# Tuning a minibinder against a putative pre-16S rRNA nuclease

The target, a putative pre-16S rRNA nuclease from the Parcubacteria group: MRYLGIDYGTHRIGIALSDEIGEFAYPYIVLENKGIARATETIANICKKEMVGVVVVGESLDYEGKANLVEKEIKQFAGELGEKTDALIEFENESMTSIEAERTQGKNKMLDSSAAALILKYYLEKQKSKS

The starting design, a 94-residue minibinder: SRFARFLPIAKRQFELLPEFSDLFEEAAERYAPSGDPILFVTAFLAMTRERFAALLAEVDEEGGEDAEERRDEVENAGNVYIGFLELGIEYFSQ

Folding the sequences together gives this model.
């Protein structure tokens, strides 16, 4: 089963893919965010082309664990994407503090697609530990 | 093996991004016979960083009306490959 990871942003969306059995996550592409409808259409086409079964969306909460404006946009994005693909939509929120720290703490070479790959890697590692 | 599953992914990544498409064959020809995934990924990362620096230098030297956009494109491509290879080191260093 192939997985797709998403680091959603208001200006850019990072996308990562896994291999066919969900062992490796890798950065794939960065999309310019020209609106949710356009972004979800593009990502649904990627899901079809790559035969993606699960989409993992990074969920950014504030330091107190409360939703913010970006989180509301992330939920709308995920809802619209779910209408356009047969892939299951999952969220990754437990590792986002570590991933955000790497993006801001001198990891100035990290791109949105690399952040999406980390989101997907952490999700896949948790799935392995549940079996 | 994990390395055997990693190789097709690495090849696909560089075949889809023309700026770096020839680097996989160079690394594979030089280092894959060793069968050592850390040697391969480490060497490939070094080659990718060198090519990235060279491309950025070319963009900076040329300048011109579209230089800023071309610099962004080169940075994007280079950081995608570098990020992928850094994850590869994590996968095989354990």
């Amino acid at each position: 089963m192939r997985y797709l990871g998403i680091d959603y942003g208001t200006h850019r969306i990072g996308i990562a893919l896994s291999d066919e059995i969900g062992e490796f996550a890798y950065p794939y592409i960065v999309l310019e965010n020209k609106g949710i409808a356009r972004a979800t259409e593009t990502i649904a086409n990627i899901c079809k082309k790559e035969m993606v079964g699960v989409v993992v969306v990074g969920e950014s909460l504030d330091y107190e664990g409360k939703a913010n404006l970006v989180e509301k946009e992330i939920k709308q994005f995920a809802g619209e994407l779910g209408e356009k693909t047969d892939a299951l939509i999952e969220f990754e929120n437990e590792s986002m503090t570590s991933i955000e720290a790497e993006r801001t703490q001198g990891k100035n070479k990290m791109l949105d697609s690399s952040a999406a790959a980390l989101i997907l890697k952490y999700y896949l590692e948790k799935q392995k530990s549940k079996s | 093996s994990r390395f055997a599953r990693f190789l097709p992914i690495a090849k696909r990544q560089f075949e889809l991004l023309p700026e770096f498409s020839d680097l996989f064959e160079e690394a594979a020809e030089r280092y894959a016979p060793s069968g050592d995934p850390i040697l391969f990924v480490t060497a490939f990362l070094a080659m990718t960083r060198e090519r990235f620096a060279a491309l950025l230098a070319e963009v900076d030297e040329e300048g011109g009306e579209d230089a800023e956009e071309r610099r962004d494109e080169v940075e994007n491509a280079g950081n995608v490959y570098i990020g992928f290879l850094e994850l590869g080191i994590e996968y095989f260093s354990q």

The binder's first and fourth helices met a largely hydrophobic stretch of the target, running from Phe24 in a loop to Tyr26 and Pro27 on a strand. Around it lay the target's charged Asp19, Glu23, Glu50 and Lys121. All structures and binding outcomes here were predicted, not measured.

## Round 1: Ala54 to Arg, Tyr91 to Phe

Ala54, on helix 3, had no steady target contact. Tyr91, on helix 4, touched target Phe24 and Lys121 and hydrogen-bonded to Ala25's backbone. Judged against the starting design, the variant's predicted hold was firmer, making it the running best. Phe91 lay against target Glu23 and Phe24, while Arg54 found no partner. The hydrogen bond seemed dispensable, though neither substitution was tested alone.

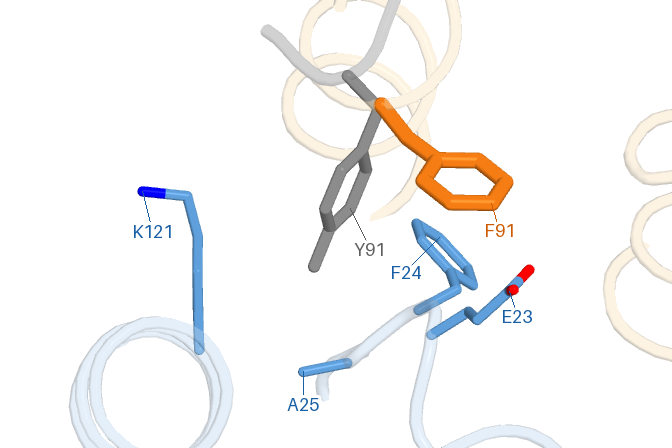
Tyr91 (gray) to Phe (orange), with target Glu23, Phe24, Ala25 and Lys121 in blue. Here and below, any dashes link polar atoms that lie close in one sampled model; the text goes by what most predictions agree on, which may be fewer bonds.

## Round 2: Gln13 to Tyr

Gln13, on helix 1, touched target Tyr26 and Tyr28 and hydrogen-bonded to Pro27's backbone. As a result of the substitution, predicted affinity was lost. Tyr13 rested on Pro27 without that bond, suggesting that glutamine's amide suited the strand better.

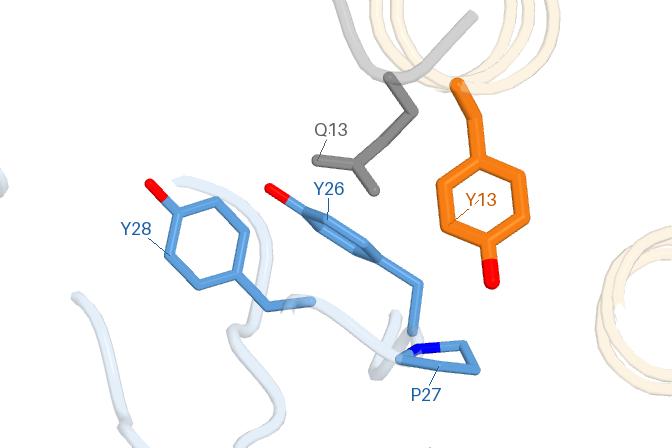
Gln13 to Tyr, with target Tyr26, Pro27 and Tyr28.

## Round 3: Arg5 to Tyr, Ile9 to Lys, Glu90 to Gln

Arg5 formed salt bridges with target Asp19 and Glu23, Ile9 touched target Asp19 and Tyr26, and Glu90 paired with target Lys121. The changes badly hurt predicted binding. No reliable pose emerged. Placing a charge at Ile9's packing position may have contributed.

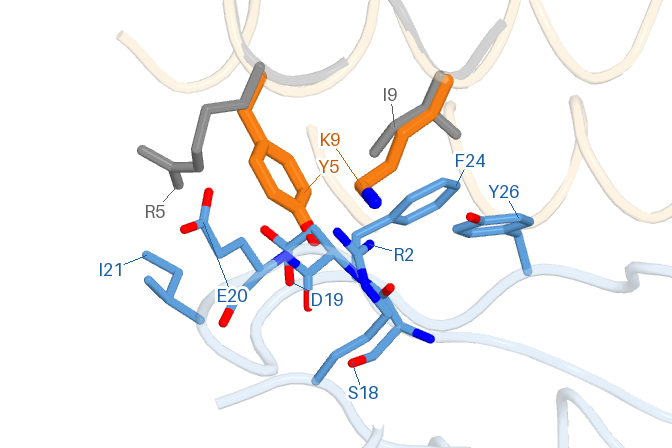
Arg5 to Tyr and Ile9 to Lys, overlaid on the earlier pose near target Asp19, Ile21, Phe24 and Tyr26.

## Round 4: Phe6 to Trp, Phe91 to Lys

Both phenylalanines leaned on target Phe24. With the replacements in place, the binder was predicted to fall far short of the running best. It could not be placed confidently, perhaps because the hydrophobic cover around Phe24 was disrupted.

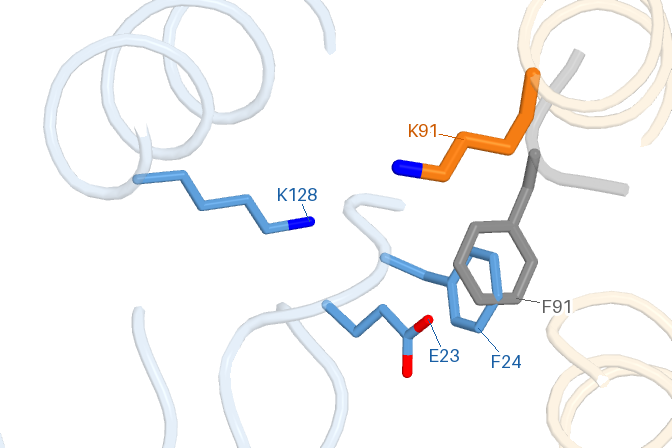
Phe91 to Lys, with target Glu23, Phe24 and Lys128.

## Round 5: Gln13 to Leu, Asn79 to Glu, Phe91 to Ala

Gln13 bonded to the target strand, Asn79 touched target Leu111, and Phe91 met target Glu23 and Phe24. Against the running best, the modelled hold was far looser. The pose was uncertain, and losing either the amide or the ring could have been responsible.

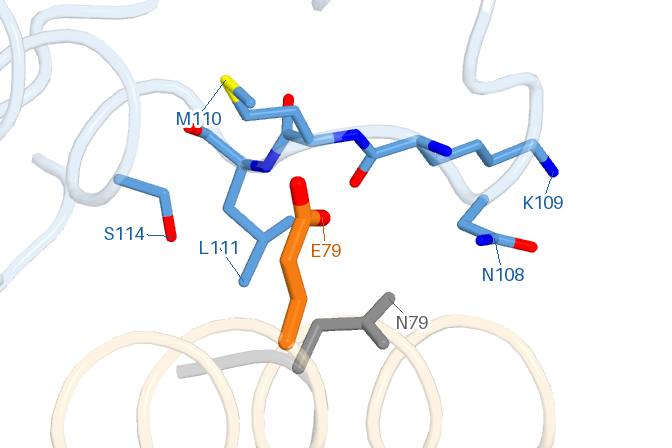
Asn79 to Glu, overlaid on the earlier pose near target Lys109, Met110 and Leu111.

## Round 6: Phe91 to Glu

This time only the ring against target Glu23 and Phe24 was replaced. Much of the predicted affinity was lost, along with any dependable pose. Glutamate probably made a poor neighbor for both the acidic Glu23 and the nonpolar Phe24.

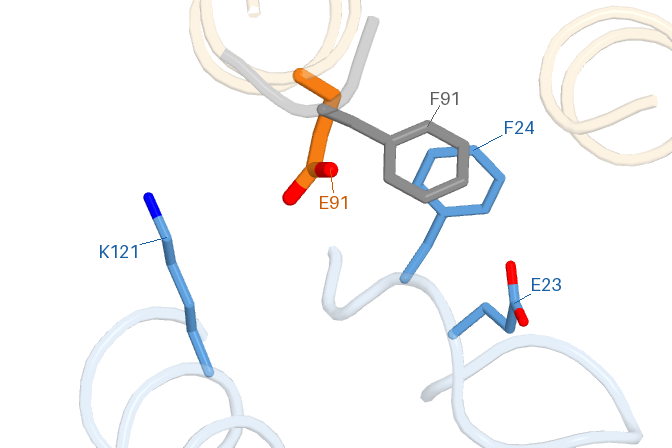
Phe91 to Glu, with target Glu23, Phe24 and Lys121.

## Round 7: Gln13 to Arg, Phe91 to Leu

Gln13 lay along the target strand and Phe91 against the preceding loop. Changing both severely hurt computed binding, leaving no trustworthy pose. Arginine may have been too long, or leucine a poor stand-in for a flat ring.

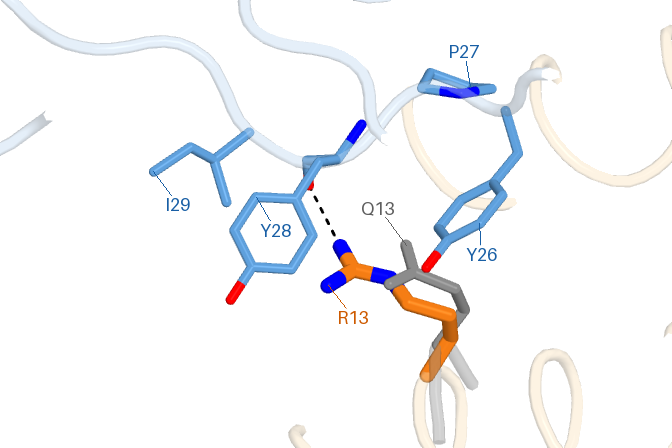
Gln13 to Arg, with target Tyr26, Pro27, Tyr28 and Ile29.

## Round 8: Phe6 to Leu, Leu87 to Val

Phe6 rested on target Phe24, while Leu87 grazed the target from Phe24 to Pro27 and at Ala117, Leu118 and Lys121. With both replaced, the binder was expected to underperform the running best. The pose shifted: Val87 met target Phe24 and Tyr26, but Leu6 hardly reached Phe24 and binder Phe84 left it. The smaller side chains likely enclosed that ring less well.

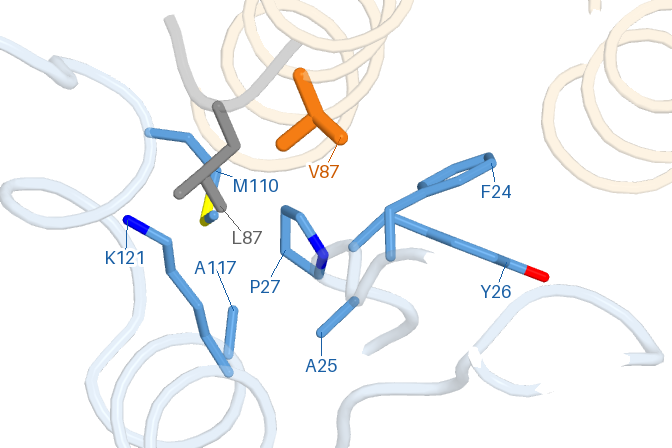
Leu87 to Val, with target Phe24, Tyr26, Ala117 and Lys121.

## Round 9: Leu87 to Met

Leu87 only brushed the target's strand and neighboring helix. The variant's predicted hold was firmer than the running best's, and it was carried forward. Met87 settled against target Ala117 and Lys121, its longer, flexible side chain probably closing a gap.

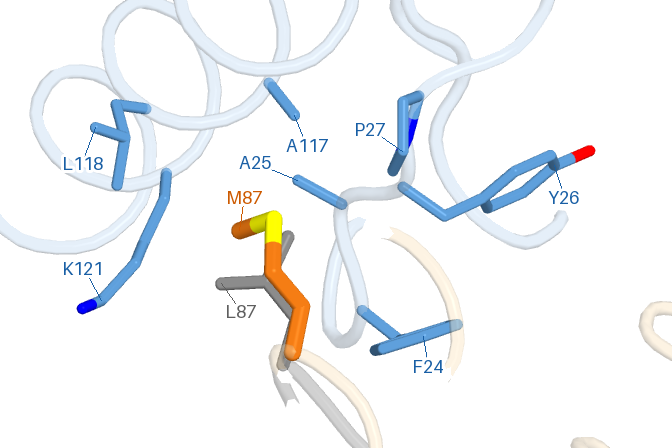
Leu87 to Met, with target Phe24, Ala117, Leu118 and Lys121.

## Round 10: Leu17 to Phe

Leu17 sat in a binder loop without lasting target contact. Predicted affinity was gained, and the substitution was kept. Phe17 made no steady contact either, so the contacts did not explain the gain.

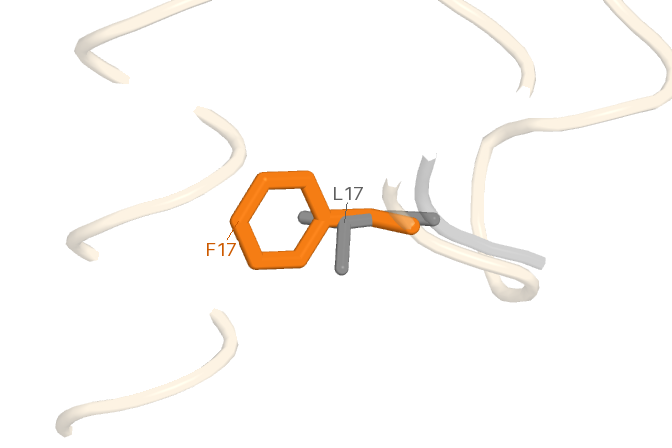
Leu17 to Phe, with no target residue near enough to draw.

## Round 11: Arg2 to Leu, Gln13 to Glu

Binder Arg2 skimmed target Glu23, and Gln13 now hydrogen-bonded to the backbone of target Pro27 and Tyr28. The changes greatly hurt predicted binding, and the pose became unreliable. Glutamate resembles glutamine in shape but cannot donate a side-chain hydrogen bond, making it the likelier cause.

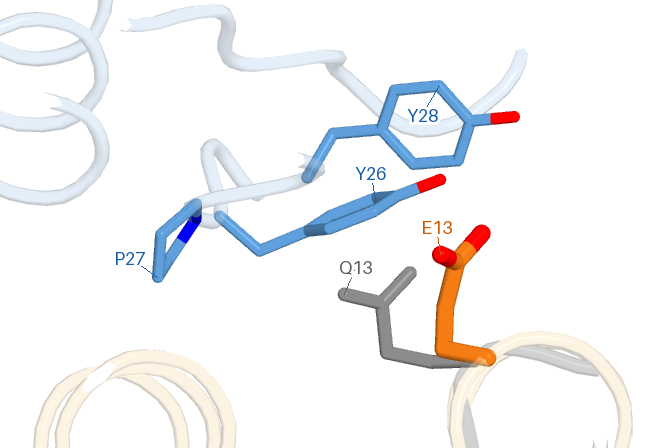
Gln13 to Glu, overlaid on the earlier pose near target Tyr26, Pro27 and Tyr28.

## Round 12: Phe84 to Leu, Met87 to Tyr

Phe84 covered target Phe24, Tyr26 and Pro27, while Met87 reached target Met110, Ala117 and Lys121. With both substitutions, the binder was predicted to trail far behind the running best. Leu84 no longer reached Phe24. Tyr87 left the target helix for Phe24 and Ala25, gaining a hydrogen bond to Ala25's backbone that apparently could not offset the lost packing.

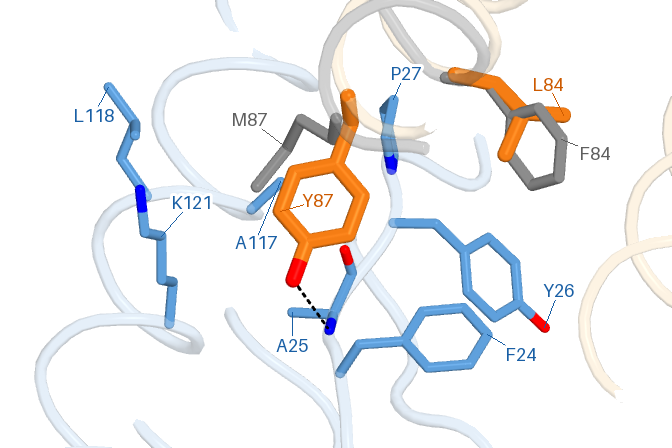
Met87 to Tyr and Phe84 to Leu, with target Phe24, Ala25, Tyr26, Pro27 and Lys121.

## Round 13: Phe84 to His

Here only the ring over target Phe24, Tyr26 and Pro27 changed. Judged against the running best, the computed hold was far looser. His84 kept the same neighbors, and Met87 even added target Phe24 and Leu118. Histidine was probably too polar for this patch.

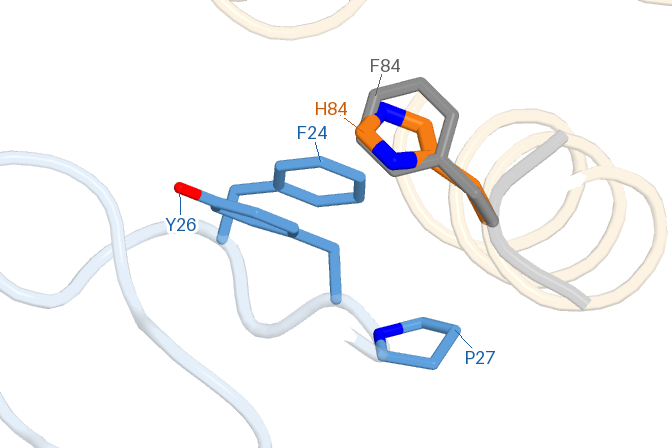
Phe84 to His, with target Phe24, Tyr26 and Pro27.

## Round 14: Arg12 to Tyr, Phe91 to Leu

Arg12 paired with target Glu50, close to the like-charged target Arg2, and Phe91 touched target Glu23 and Phe24. Predicted affinity fell sharply. Tyr12 met target Tyr28 and hydrogen-bonded to Lys49 and Glu50, while Leu91 retained only Phe24. Binder Phe84 and Met87 also lost target Phe24 and Lys121, respectively, so weaker central packing may have outweighed the new bonds.

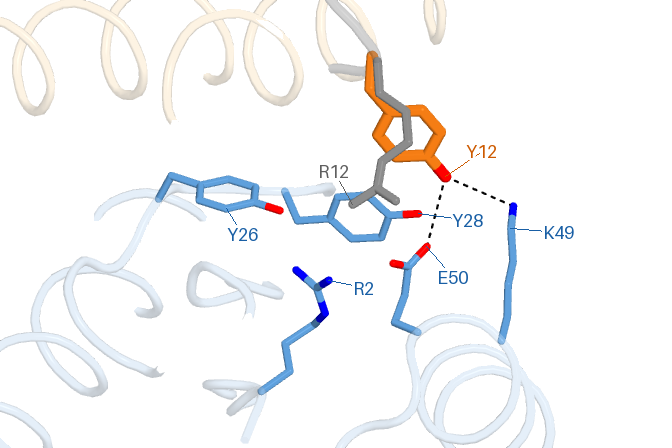
Arg12 to Tyr, with target Arg2, Tyr28, Lys49 and Glu50.

## Round 15: Arg5 to Thr

Arg5 bridged to target Asp19 and Glu23 and lay against Ile21. The change was about neutral for predicted binding and was not kept. Thr5 touched Asp19, and Ile9 picked up target Phe24. The salt bridges may have added little, as often happens where water competes for the charges.

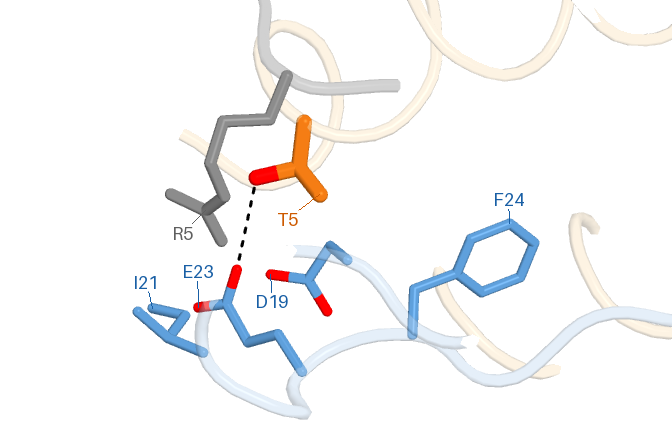
Arg5 to Thr, with target Asp19, Ile21, Glu23 and Phe24.

## Round 16: Pro8 to Glu, Leu16 to Ile, Glu86 to Met

Pro8 had no steady target partner, Leu16 touched target Tyr28, and Glu86 grazed target Met110. With these substitutions, the binder was predicted to outbind the running best, and replaced it. Ile16 reached target Ile29 as well as Tyr28, while Glu8 stayed unengaged and Met86 still only grazed Met110. Binder Glu75 gained a salt bridge to target Lys109, and Asn79 gained packing there and a backbone hydrogen bond with target Ser113. The broader interface may have helped, but no single substitution could be credited.

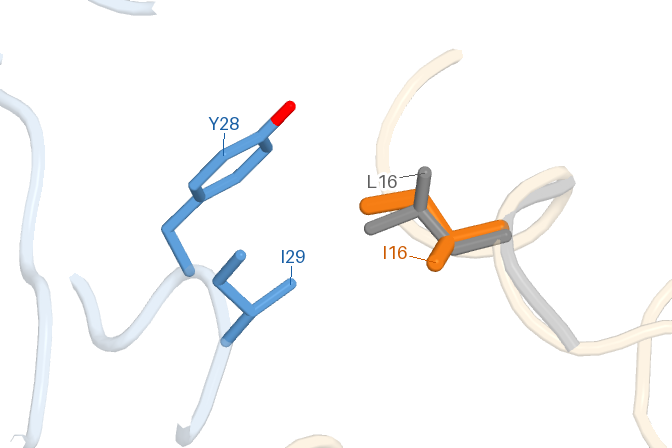
Leu16 to Ile, with target Tyr28 and Ile29.

## The best design

The overall best, predicted to bind far better than the start, combined Pro8 to Glu, Leu16 to Ile, Leu17 to Phe, Ala54 to Arg, Glu86 to Met, Leu87 to Met and Tyr91 to Phe.

Its sequence: SRFARFLEIAKRQFEIFPEFSDLFEEAAERYAPSGDPILFVTAFLAMTRERFARLLAEVDEEGGEDAEERRDEVENAGNVYIGFLMMGIEFFSQ

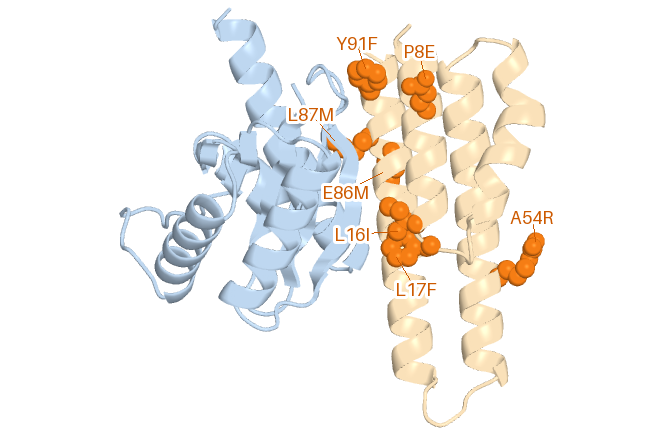
The final complex, with the target pale blue, the binder pale orange and the changed side chains as orange spheres.

## What this target wants

The predictions favored nonpolar cover over target Phe24, Tyr26 and Pro27, supplied by phenylalanines at binder positions 84 and 91, with less direct evidence for Phe6 and Ile9. They also favored glutamine at 13 to hydrogen-bond with the target strand, and flexible methionine at 87 to reach target Ala117 and Lys121. Binder Arg5's salt bridges appeared replaceable.

The clearest things to avoid were a polar ring at 84, an acid at 91 and a bulky aromatic at 13. Smaller hydrophobic side chains at 6, 84, 87 and 91 were also disfavored, though they were only tested alongside other substitutions.